Client: The target is a bacterial nucleotidyltransferase: MFKAEKQILKKIIGKLKKALGNGLIAVVAFGSRVRGDFTGESDFDVLIVVRERNADILNKIINIFQEFELKTNIPFSPIVKSMKTFEKEKAYQTGFFRNIESEGVPNNSCFHIRT

The starting nanobody, numbered sequentially along its chain, is: EVQLVESGGGLVQPGGSLTLSCAASGFTSSNYLLAWYRQAPGKKRELVAGITTEGKAYYMDSVKGRFTISRDNAKNSVYLQMNSLRAEDTAVYYCAAMVLRLDPDGRALRYWGQGTLVTVSS

The two are predicted to dock like this:
């Protein structure tokens, strides 16, 4: 993941923290942009773990990512999971959880994914 | 099952105007963003404008003040009013939707229309 992309993600996290407060649990970049095997058209995969998932929370998240996509021309792909759902994926060792565990880069200072 | 159908493209002179329309169907969620992308020959697809369910609009810098995005939630439609068109606005314009699902999958899904050609030429 390039230095400029890290700085953009830090700005996104700042907006997410303001919008969600204690409801924001973790932000994890993963996928081809973290591995460095991406093309310029590859999505920027970002896991957002939240305390509760509802329509208001999803609207806040998608608005923030759309704003940054327009500013940066980076095609973000947010994946939003509740803490409860993410713990189930960990418990069942899903393919998604394995990818996050093996390649995910935690990017917020509030909380980290428990592994 | 999700479908996006664009219309309104065509040939227009520099300084002219066009309105693009996109009809969206097949969604089971009210949490979706609608957007217009464009792709000129030999260039990467780029986001032009987006609009939230609540009506908040966002634009790329080069189209601010010339383009207006709007949506009609009752018709599940999005529109792009393009004024003061320039040769560099020539591209295939794509309607797109991004959905954050409420189900446990949690993945944002992105859907694309087939595109409508806009040509700005004298």
């Amino acid at each position: 993941m390039f230095k400029a992309e890290k700085q953009i993600l830090k700005k996104i996290i700042g907006k997410l923290k303001k919008a969600l407060g204690n409801g924001l649990i973790a932000v994890v970049a993963f996928g081809s942009r973290v591995r460095g095997d991406f093309t310029g058209e590859s999505d920027f995969d970002v896991l957002i773990v939240v305390r509760e998932r509802n329509a208001d929370i999803l609207n806040k998240i998608i608005n923030i990512f759309q704003e940054f996509e327009l500013k940066t021309n980076i095609p973000f792909s947010p994946i939003v999971k509740s803490m409860k759902t993410f713990e189930k994926e960990k418990a069942y060792q899903t393919g998604f959880f394995r990818n996050i565990e093996s390649e995910g880069v935690p990017n917020n200072s509030c909380f980290h994914i428990r592994t | 099952e999700v479908q996006l159908v664009e219309s309104g493209g065509g040939l227009v002179q520099p300084g002219g105007s066009l309105t693009l329309s996109c009809a969206a169907s097949g969604f089971t969620s009210s949490n979706y963003l609608l957007a217009w992308y464009r792709q000129a020959p030999g260039k990467k697809r780029e986001l032009v404008a987006g609009i939230t369910t609540e009506g908040k609009a966002y634009y790329m810098d080069s189209v601010k003040g010339r383009f207006t995005i709007s949506r009609d939630n009752a018709k599940n439609s999005v529109y792009l009013q393009m004024n003061s068109l320039r040769a560099e606005d020539t591209a295939v314009y794509y309607c797109a939707a991004m959905v954050l699902r409420l189900d446990p999958d949690g993945r944002a899904l992105r859907y694309w229309g087939q595109g409508t050609l806009v040509t700005v030429s004298s």

Consultant: The structures and outcomes here are all predictions, so experiments could show something different.

Client: Would one expect the variant with p.Leu34Pro and p.Leu102Phe to bind less well than the starting template?

Consultant: No, comparable binding is expected, and the template stays. Binder residue 34 only grazes target Gln66 either way. Phe102 keeps leucine's contact with target Leu58 and trades a backbone hydrogen bond to target Arg53 for packing against Arg53 and Asn54, perhaps an even exchange.

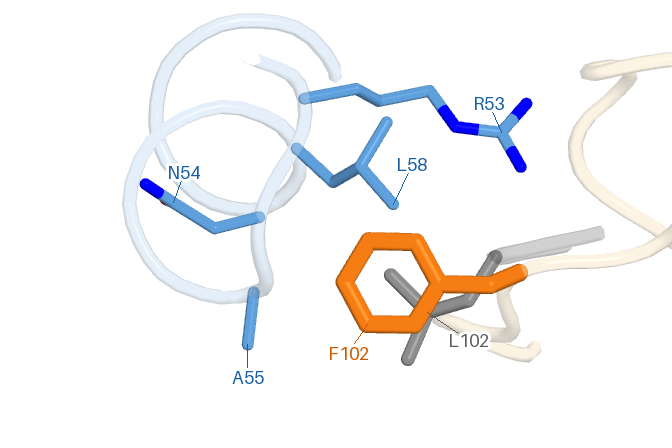
p.Leu102Phe, with the old side chain gray, the new one orange, and target Arg53, Asn54, Ala55 and Leu58 blue. Dashes in these pictures mark polar contacts in a single prediction; the description keeps to bonds found in a majority of the models.

Client: How would you describe the impact of p.Asn31Ser with p.Arg110Ala on binding?

Consultant: Strongly negative, most likely. Binder Arg110 forms a salt bridge with target Glu69 and a hydrogen bond to the target's Phe76 backbone, which alanine's side chain cannot replace. Binder Asn31 makes little contact, so I suspect the arginine loss, but the replacements come together and the variant cannot be placed reliably.

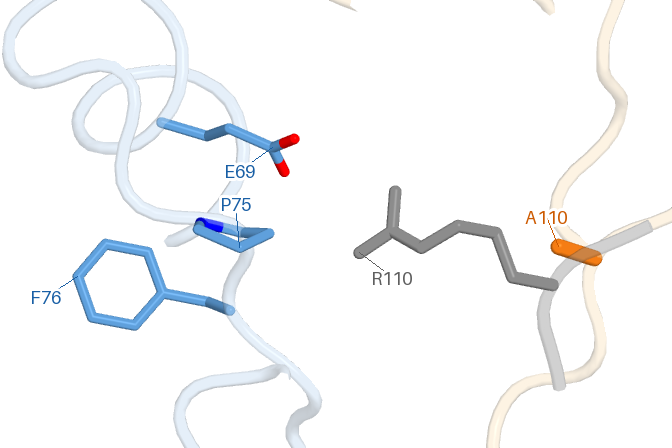
p.Arg110Ala beside target Glu69, Pro75 and Phe76.

Client: After p.Arg110Ser alone, how well does the nanobody bind?

Consultant: Probably less well than before. Again no dependable binding position emerges. Serine is short and uncharged, which suggests that pairing with target Glu69 takes arginine's reach and positive charge.

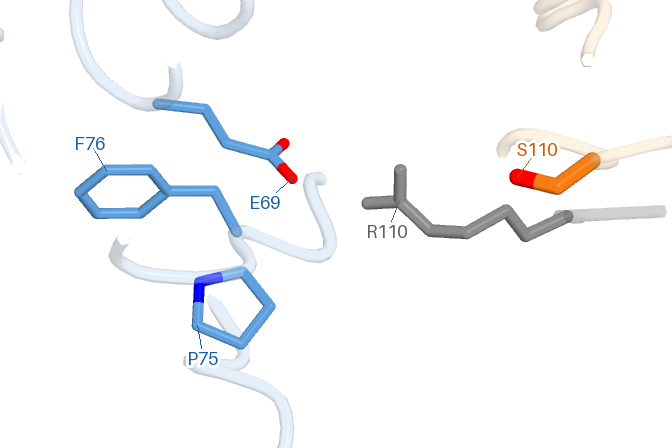
p.Arg110Ser beside target Glu69, Pro75 and Phe76.

Client: Is the variant with p.Asn31Met and p.Asp103Val likely to gain or lose affinity?

Consultant: Likely to gain, and it becomes the template. Met31 rests against target Ala55, Leu58 and Asn59, which asparagine only skims. Val103 gives up a backbone hydrogen bond to target Arg53, while binder Thr53 gains one to target Asn59. Extra nonpolar contact may help, though neither replacement can be credited alone.

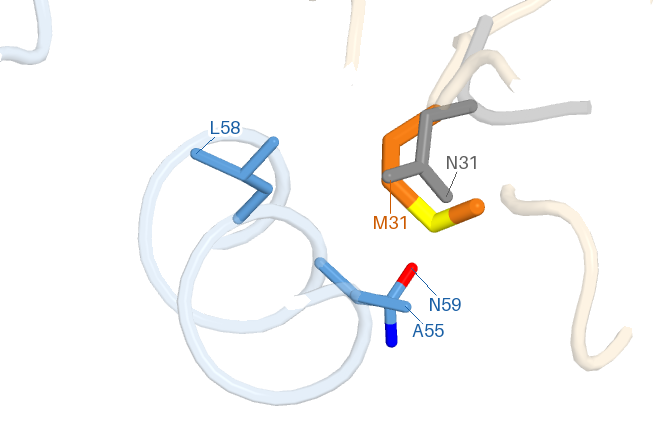
p.Asn31Met near target Ala55, Leu58 and Asn59.

Client: Is weaker binding than the template's expected with p.Leu100Tyr?

Consultant: Yes, weaker binding is predicted. Leu100 sits against the target's hydrophobic Leu58, Ile62 and Val80. Tyrosine contacts target Ile62 and Pro78 and hydrogen-bonds to Glu69, but the nanobody shifts and its Tyr37 loses its own bond to that glutamate. The new contacts apparently fail to repay the losses in this template.

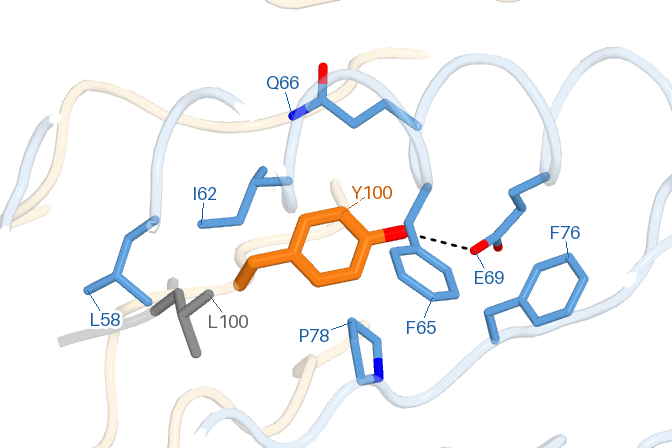
p.Leu100Tyr among target Leu58, Ile62, Glu69 and Pro78.

Client: What impact does p.Met98Arg together with p.Leu100Tyr have on binding?

Consultant: Positive, most likely, and both enter the template. Met98 lies against target Ile62 and Pro78. In a shifted pose, Arg98 forms salt bridges with target Asp43 and Glu69 and hydrogen-bonds to the target backbone at Pro75 and Phe76. Tyr100 meets target Ile62, Gln66 and Pro78 and bonds to Glu69. Only arginine distinguishes this from the previous variant, so it makes the difference here, plausibly by complementing the acidic patch.

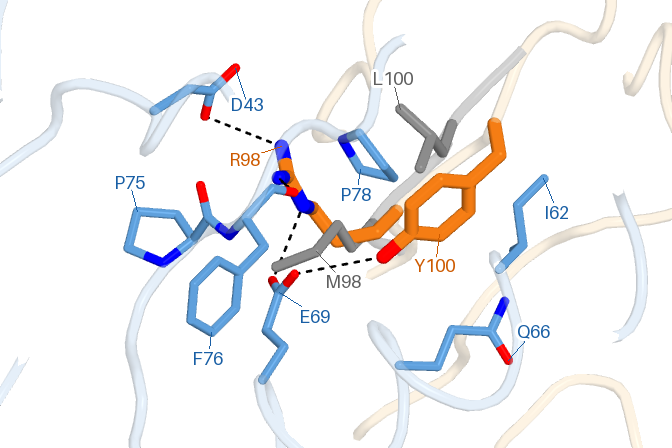
p.Met98Arg and p.Leu100Tyr near target Asp43, Ile62, Glu69 and Phe76, with the old binder laid onto the new pose.

Client: After p.Thr53Lys and p.Arg107Ser, how well does it bind?

Consultant: Probably less well than before. Binder Thr53 hydrogen-bonds to target Gln66 through backbone and side chain, whereas lysine hardly meets it. Ser107 gives up arginine's salt bridge with target Asp45. Either loss of polar pairing could be responsible.

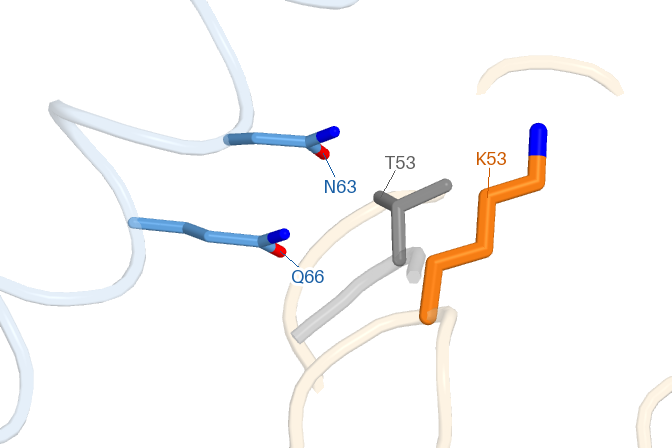
p.Thr53Lys beside target Asn63 and Gln66.

Client: Assess whether p.Met31Asp with p.Thr52Asn is likely to gain or lose affinity.

Consultant: Likely to lose. Asp31 keeps methionine's contact with target Ile62 but drops Asn59, while Asn52 touches target Gln66 as threonine does. A charge beside hydrophobic isoleucine may be costly, though the contacts do not settle the cause.

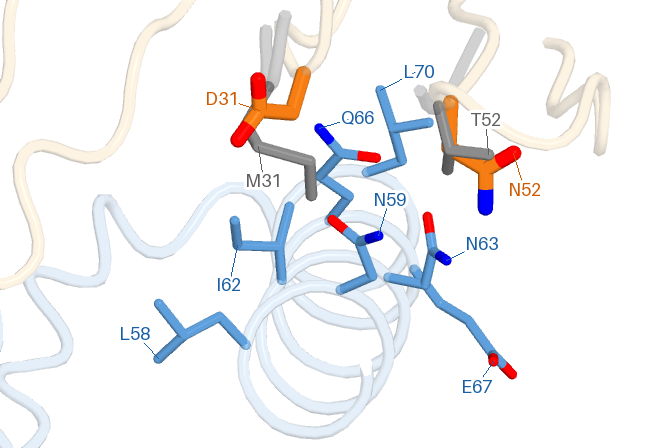
p.Met31Asp and p.Thr52Asn near target Asn59, Ile62 and Gln66.

Client: Would one expect the p.Thr52Tyr variant to bind less well than the template?

Consultant: Yes, much weaker binding is expected. Tyr52 retains contact with target Gln66 and adds a hydrogen bond to Asn63. However, the nanobody moves, parting its Met31 from target Asn59 and Ile62, and its Leu33 from target Leu70. The ring may be too bulky to fit against this helix without displacing its neighbors.

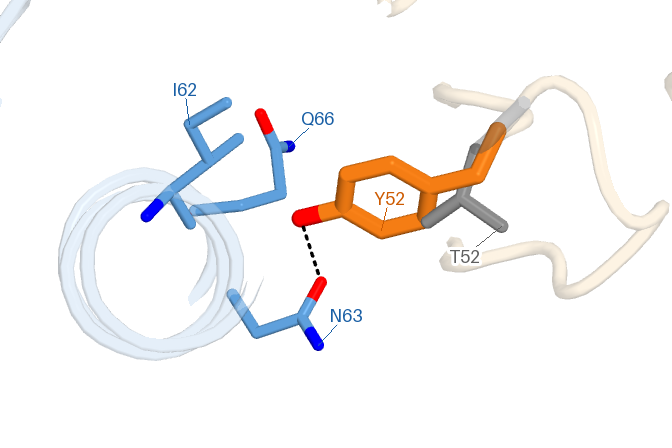
p.Thr52Tyr near target Ile62, Asn63 and Gln66, with the old binder laid onto the new pose.

Client: How would you describe the impact of p.Met31Asn with p.Leu33Pro?

Consultant: Strongly negative, most likely. Leu33 lies across target Gln66, Glu69 and Leu70; in the altered pose, proline meets Ile62 instead. Asn31 only brushes target Asn59, and binder Thr53 loses its bonds to target Gln66. Proline may distort the loop, although this pair alone cannot show that.

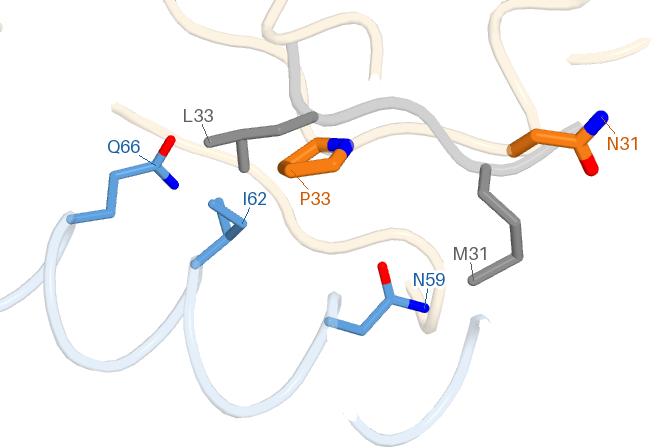
p.Met31Asn and p.Leu33Pro near target Asn59, Ile62 and Gln66, with the old binder laid onto the new pose.

Client: After p.Thr52Ser and p.Arg98Asn, how well does it bind?

Consultant: Probably far less well. Asn98 holds no steady contact in place of arginine's salt bridges to target Asp43 and Glu69. Ser52, lacking threonine's methyl group, scarcely reaches target Gln66, and the pose changes. Both shortened side chains may contribute.

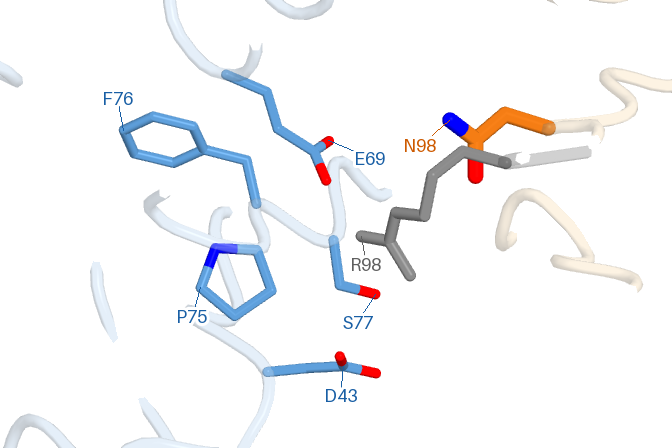
p.Arg98Asn near target Asp43, Glu69, Pro75 and Phe76.

Client: Is p.Arg98Asn with p.Leu102Ile likely to gain or lose affinity?

Consultant: Likely to lose. Asn98 offers a hydrogen bond to target Glu69 in place of arginine's charged network. Ile102 keeps the backbone bond to target Arg53 and adds contact with Leu58, while binder Arg110 picks up target Asp43, Pro75 and Phe76. These gains seem insufficient to compensate.

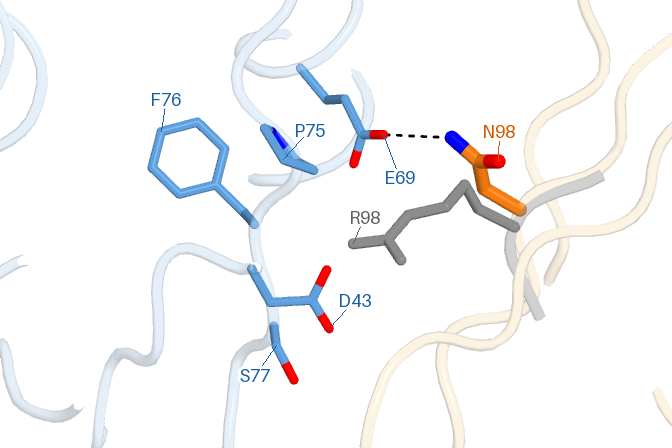
p.Arg98Asn beside target Asp43, Glu69, Phe76 and Ser77.

Client: Is weaker binding expected from p.Thr52Tyr with p.Arg110Met?

Consultant: Yes, far weaker binding is predicted. The variant has no trustworthy pose, so its contacts are unknown. Tyr52 is already unfavorable alone, and neutral methionine cannot keep Arg110's salt bridge to target Glu69, though its separate cost is unclear.

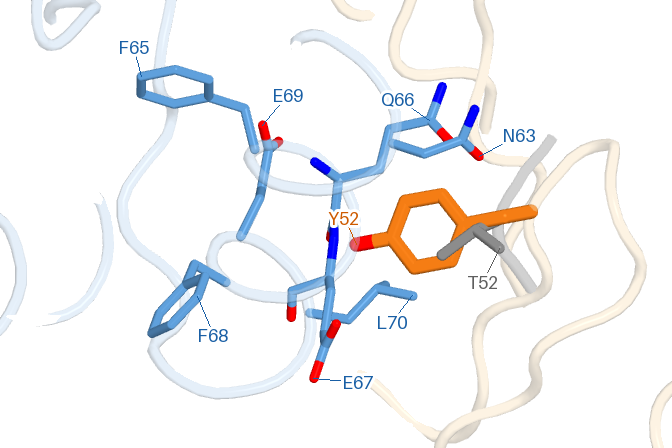
p.Thr52Tyr near target Asn63, Gln66, Glu67 and Leu70, with the variant laid onto the earlier design's pose.

Client: What impact do p.Thr52Lys and p.Tyr100Met have on binding?

Consultant: Negative, most likely. As the nanobody shifts, its residue 52 moves from target Gln66 to Asn63. Met100 settles against target Leu58, Ile62 and Val80, a reasonable hydrophobic match, but lacks tyrosine's hydroxyl for Glu69. That loss or the long lysine could explain the result.

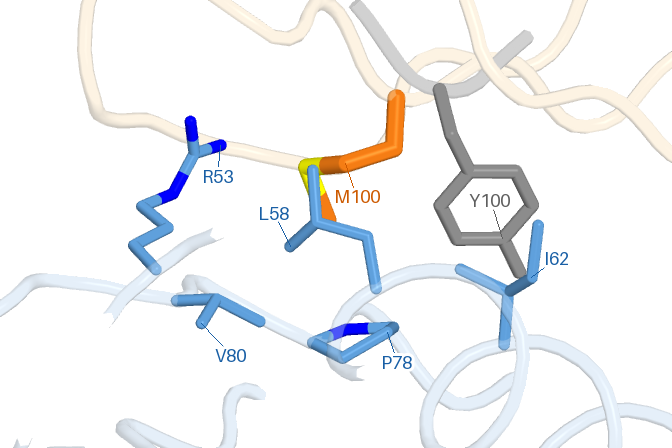
p.Tyr100Met near target Leu58, Ile62, Pro78 and Val80, with the old binder laid onto the new pose.

Client: After p.Met31Asn alone, how well does it bind?

Consultant: Probably better than before, making this the template. Asn31 keeps contact with target Ile62 and hydrogen-bonds to Asn59, which methionine merely leans on. Binder Tyr100 also gains packing and a hydrogen bond at target Phe65. An amide seems to suit the present pose, so the earlier gain with Met31 may reflect the older pose or Val103. This also points to Pro33 as the problem when paired with Asn31.

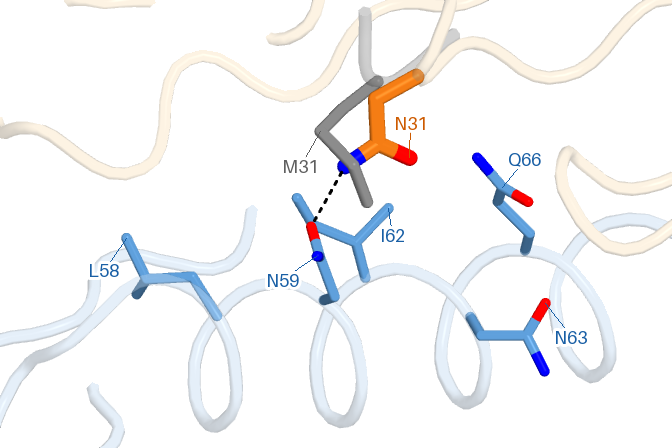
p.Met31Asn beside target Leu58, Asn59, Ile62 and Asn63.

Client: Assess whether p.Thr52Ser with p.Tyr58Arg is likely to gain or lose affinity.

Consultant: Likely to lose. Thr52 fits against target Gln66 and Glu67, whereas serine only skims Asn63 and Gln66. Arg58 keeps target Glu67 and Leu70 but loses Lys71, and the pose moves. Reduced packing, or repulsion from that lysine, may be the cause.

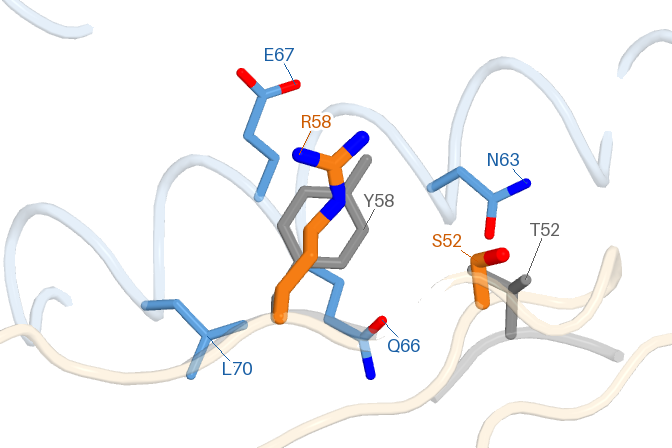
p.Thr52Ser and p.Tyr58Arg near target Gln66, Glu67 and Leu70, with the old binder laid onto the new pose.

Client: Would one expect p.Ile51Met with p.Tyr58His to weaken binding?

Consultant: No, comparable binding is expected, and the template is unchanged. Binder residue 51 hardly reaches target Leu70 either way. His58 loses target Glu67 but still covers Leu70 and Lys71, adding a hydrogen bond to the Leu70 backbone. A smaller aromatic ring appears adequate.

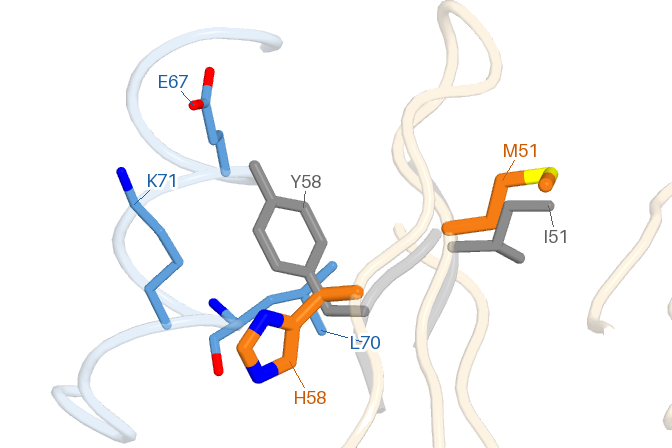
p.Ile51Met and p.Tyr58His beside target Glu67, Leu70 and Lys71.

Client: How would you describe the impact of p.Arg98Tyr with p.Leu102Lys?

Consultant: Strongly negative, most likely. In this template, Leu102 nestles among target Leu58, Ile62, Pro78 and Val80, pairing backbones with Val80. Lysine makes no lasting contact, plausibly because its charge suits that hydrophobic patch poorly. Tyr98 also loses arginine's bonds to target Glu69 and Phe76 as the pose shifts, so both may contribute.

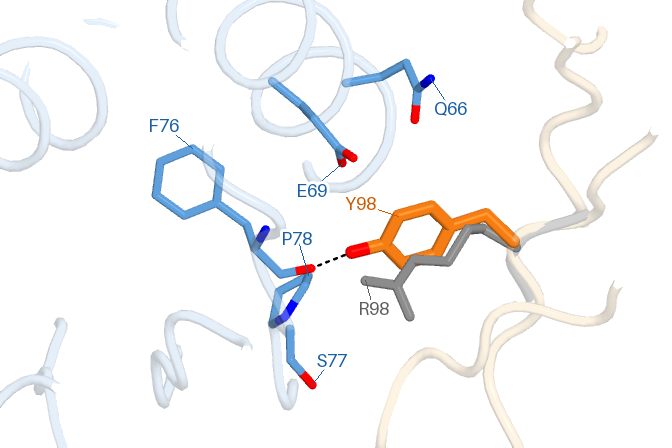
p.Arg98Tyr near target Gln66, Glu69, Phe76 and Pro78, with the old binder laid onto the new pose.

Client: After p.Arg98Thr and p.Asp105Pro, how well does it bind?

Consultant: Probably better than before, and both are kept. Thr98 surrenders the salt bridge and only grazes target Glu69, while binder residue 105 has no steady contact before or after. Elsewhere, binder Leu33 gains contact with target Glu69, and binder Ala108 and Arg110 gain hydrogen bonds to target Ser77 and Phe76, respectively. Local contacts do not explain the improvement. Threonine may leave room for its neighbors, or proline may stiffen the loop.

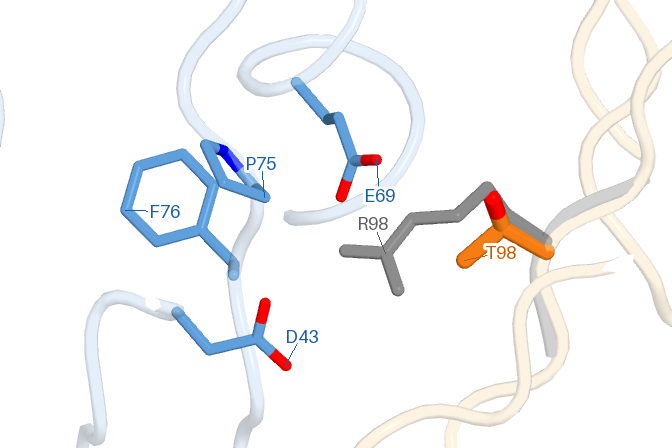
p.Arg98Thr beside target Asp43, Glu69, Pro75 and Phe76.

Client: Which variant ranks best overall?

Consultant: That one, which is predicted to bind far better than the start. Its net replacements are p.Met98Thr, p.Leu100Tyr, p.Asp103Val and p.Asp105Pro, giving: EVQLVESGGGLVQPGGSLTLSCAASGFTSSNYLLAWYRQAPGKKRELVAGITTEGKAYYMDSVKGRFTISRDNAKNSVYLQMNSLRAEDTAVYYCAATVYRLVPPGRALRYWGQGTLVTVSS

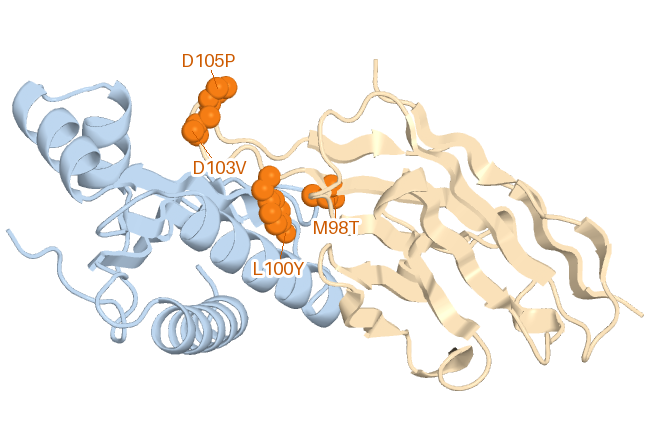
The final complex, with the target pale blue, the binder pale orange, and side chains that differ from the start as orange spheres.

Client: What does this target want from a binder?

Consultant: The predictions favor coverage of the target helix from Leu58 to Lys71 and the strand from Phe76 to Lys81. Between them, binder position 102 suits a hydrophobic residue such as leucine, with binder Pro104 resting on target Ile79, Lys81 and Phe96. Binder Tyr100 combines ring packing with a hydrogen bond to target Glu69, but depends on its neighbors: it fares poorly with Met98 and well in designs carrying Arg98 or Thr98. Binder Arg110 supplies a long, positive side chain for target Asp43 and Glu69.

Along the helix, the favored binder has an amide at 31 for target Asn59, leucine at 33 for target Leu70, compact threonines at 52 and 53 for target Gln66, and an aromatic ring at 58 for target Leu70 and Lys71.

In the binder, the predictions argue against removing Arg110, adding bulk at 52 or placing proline at 33. Less certainly, since they appear only in pairs, they also disfavor aspartate at 31, serine or asparagine at 52, lysine at 53 or 102, arginine at 58, and asparagine or tyrosine at 98.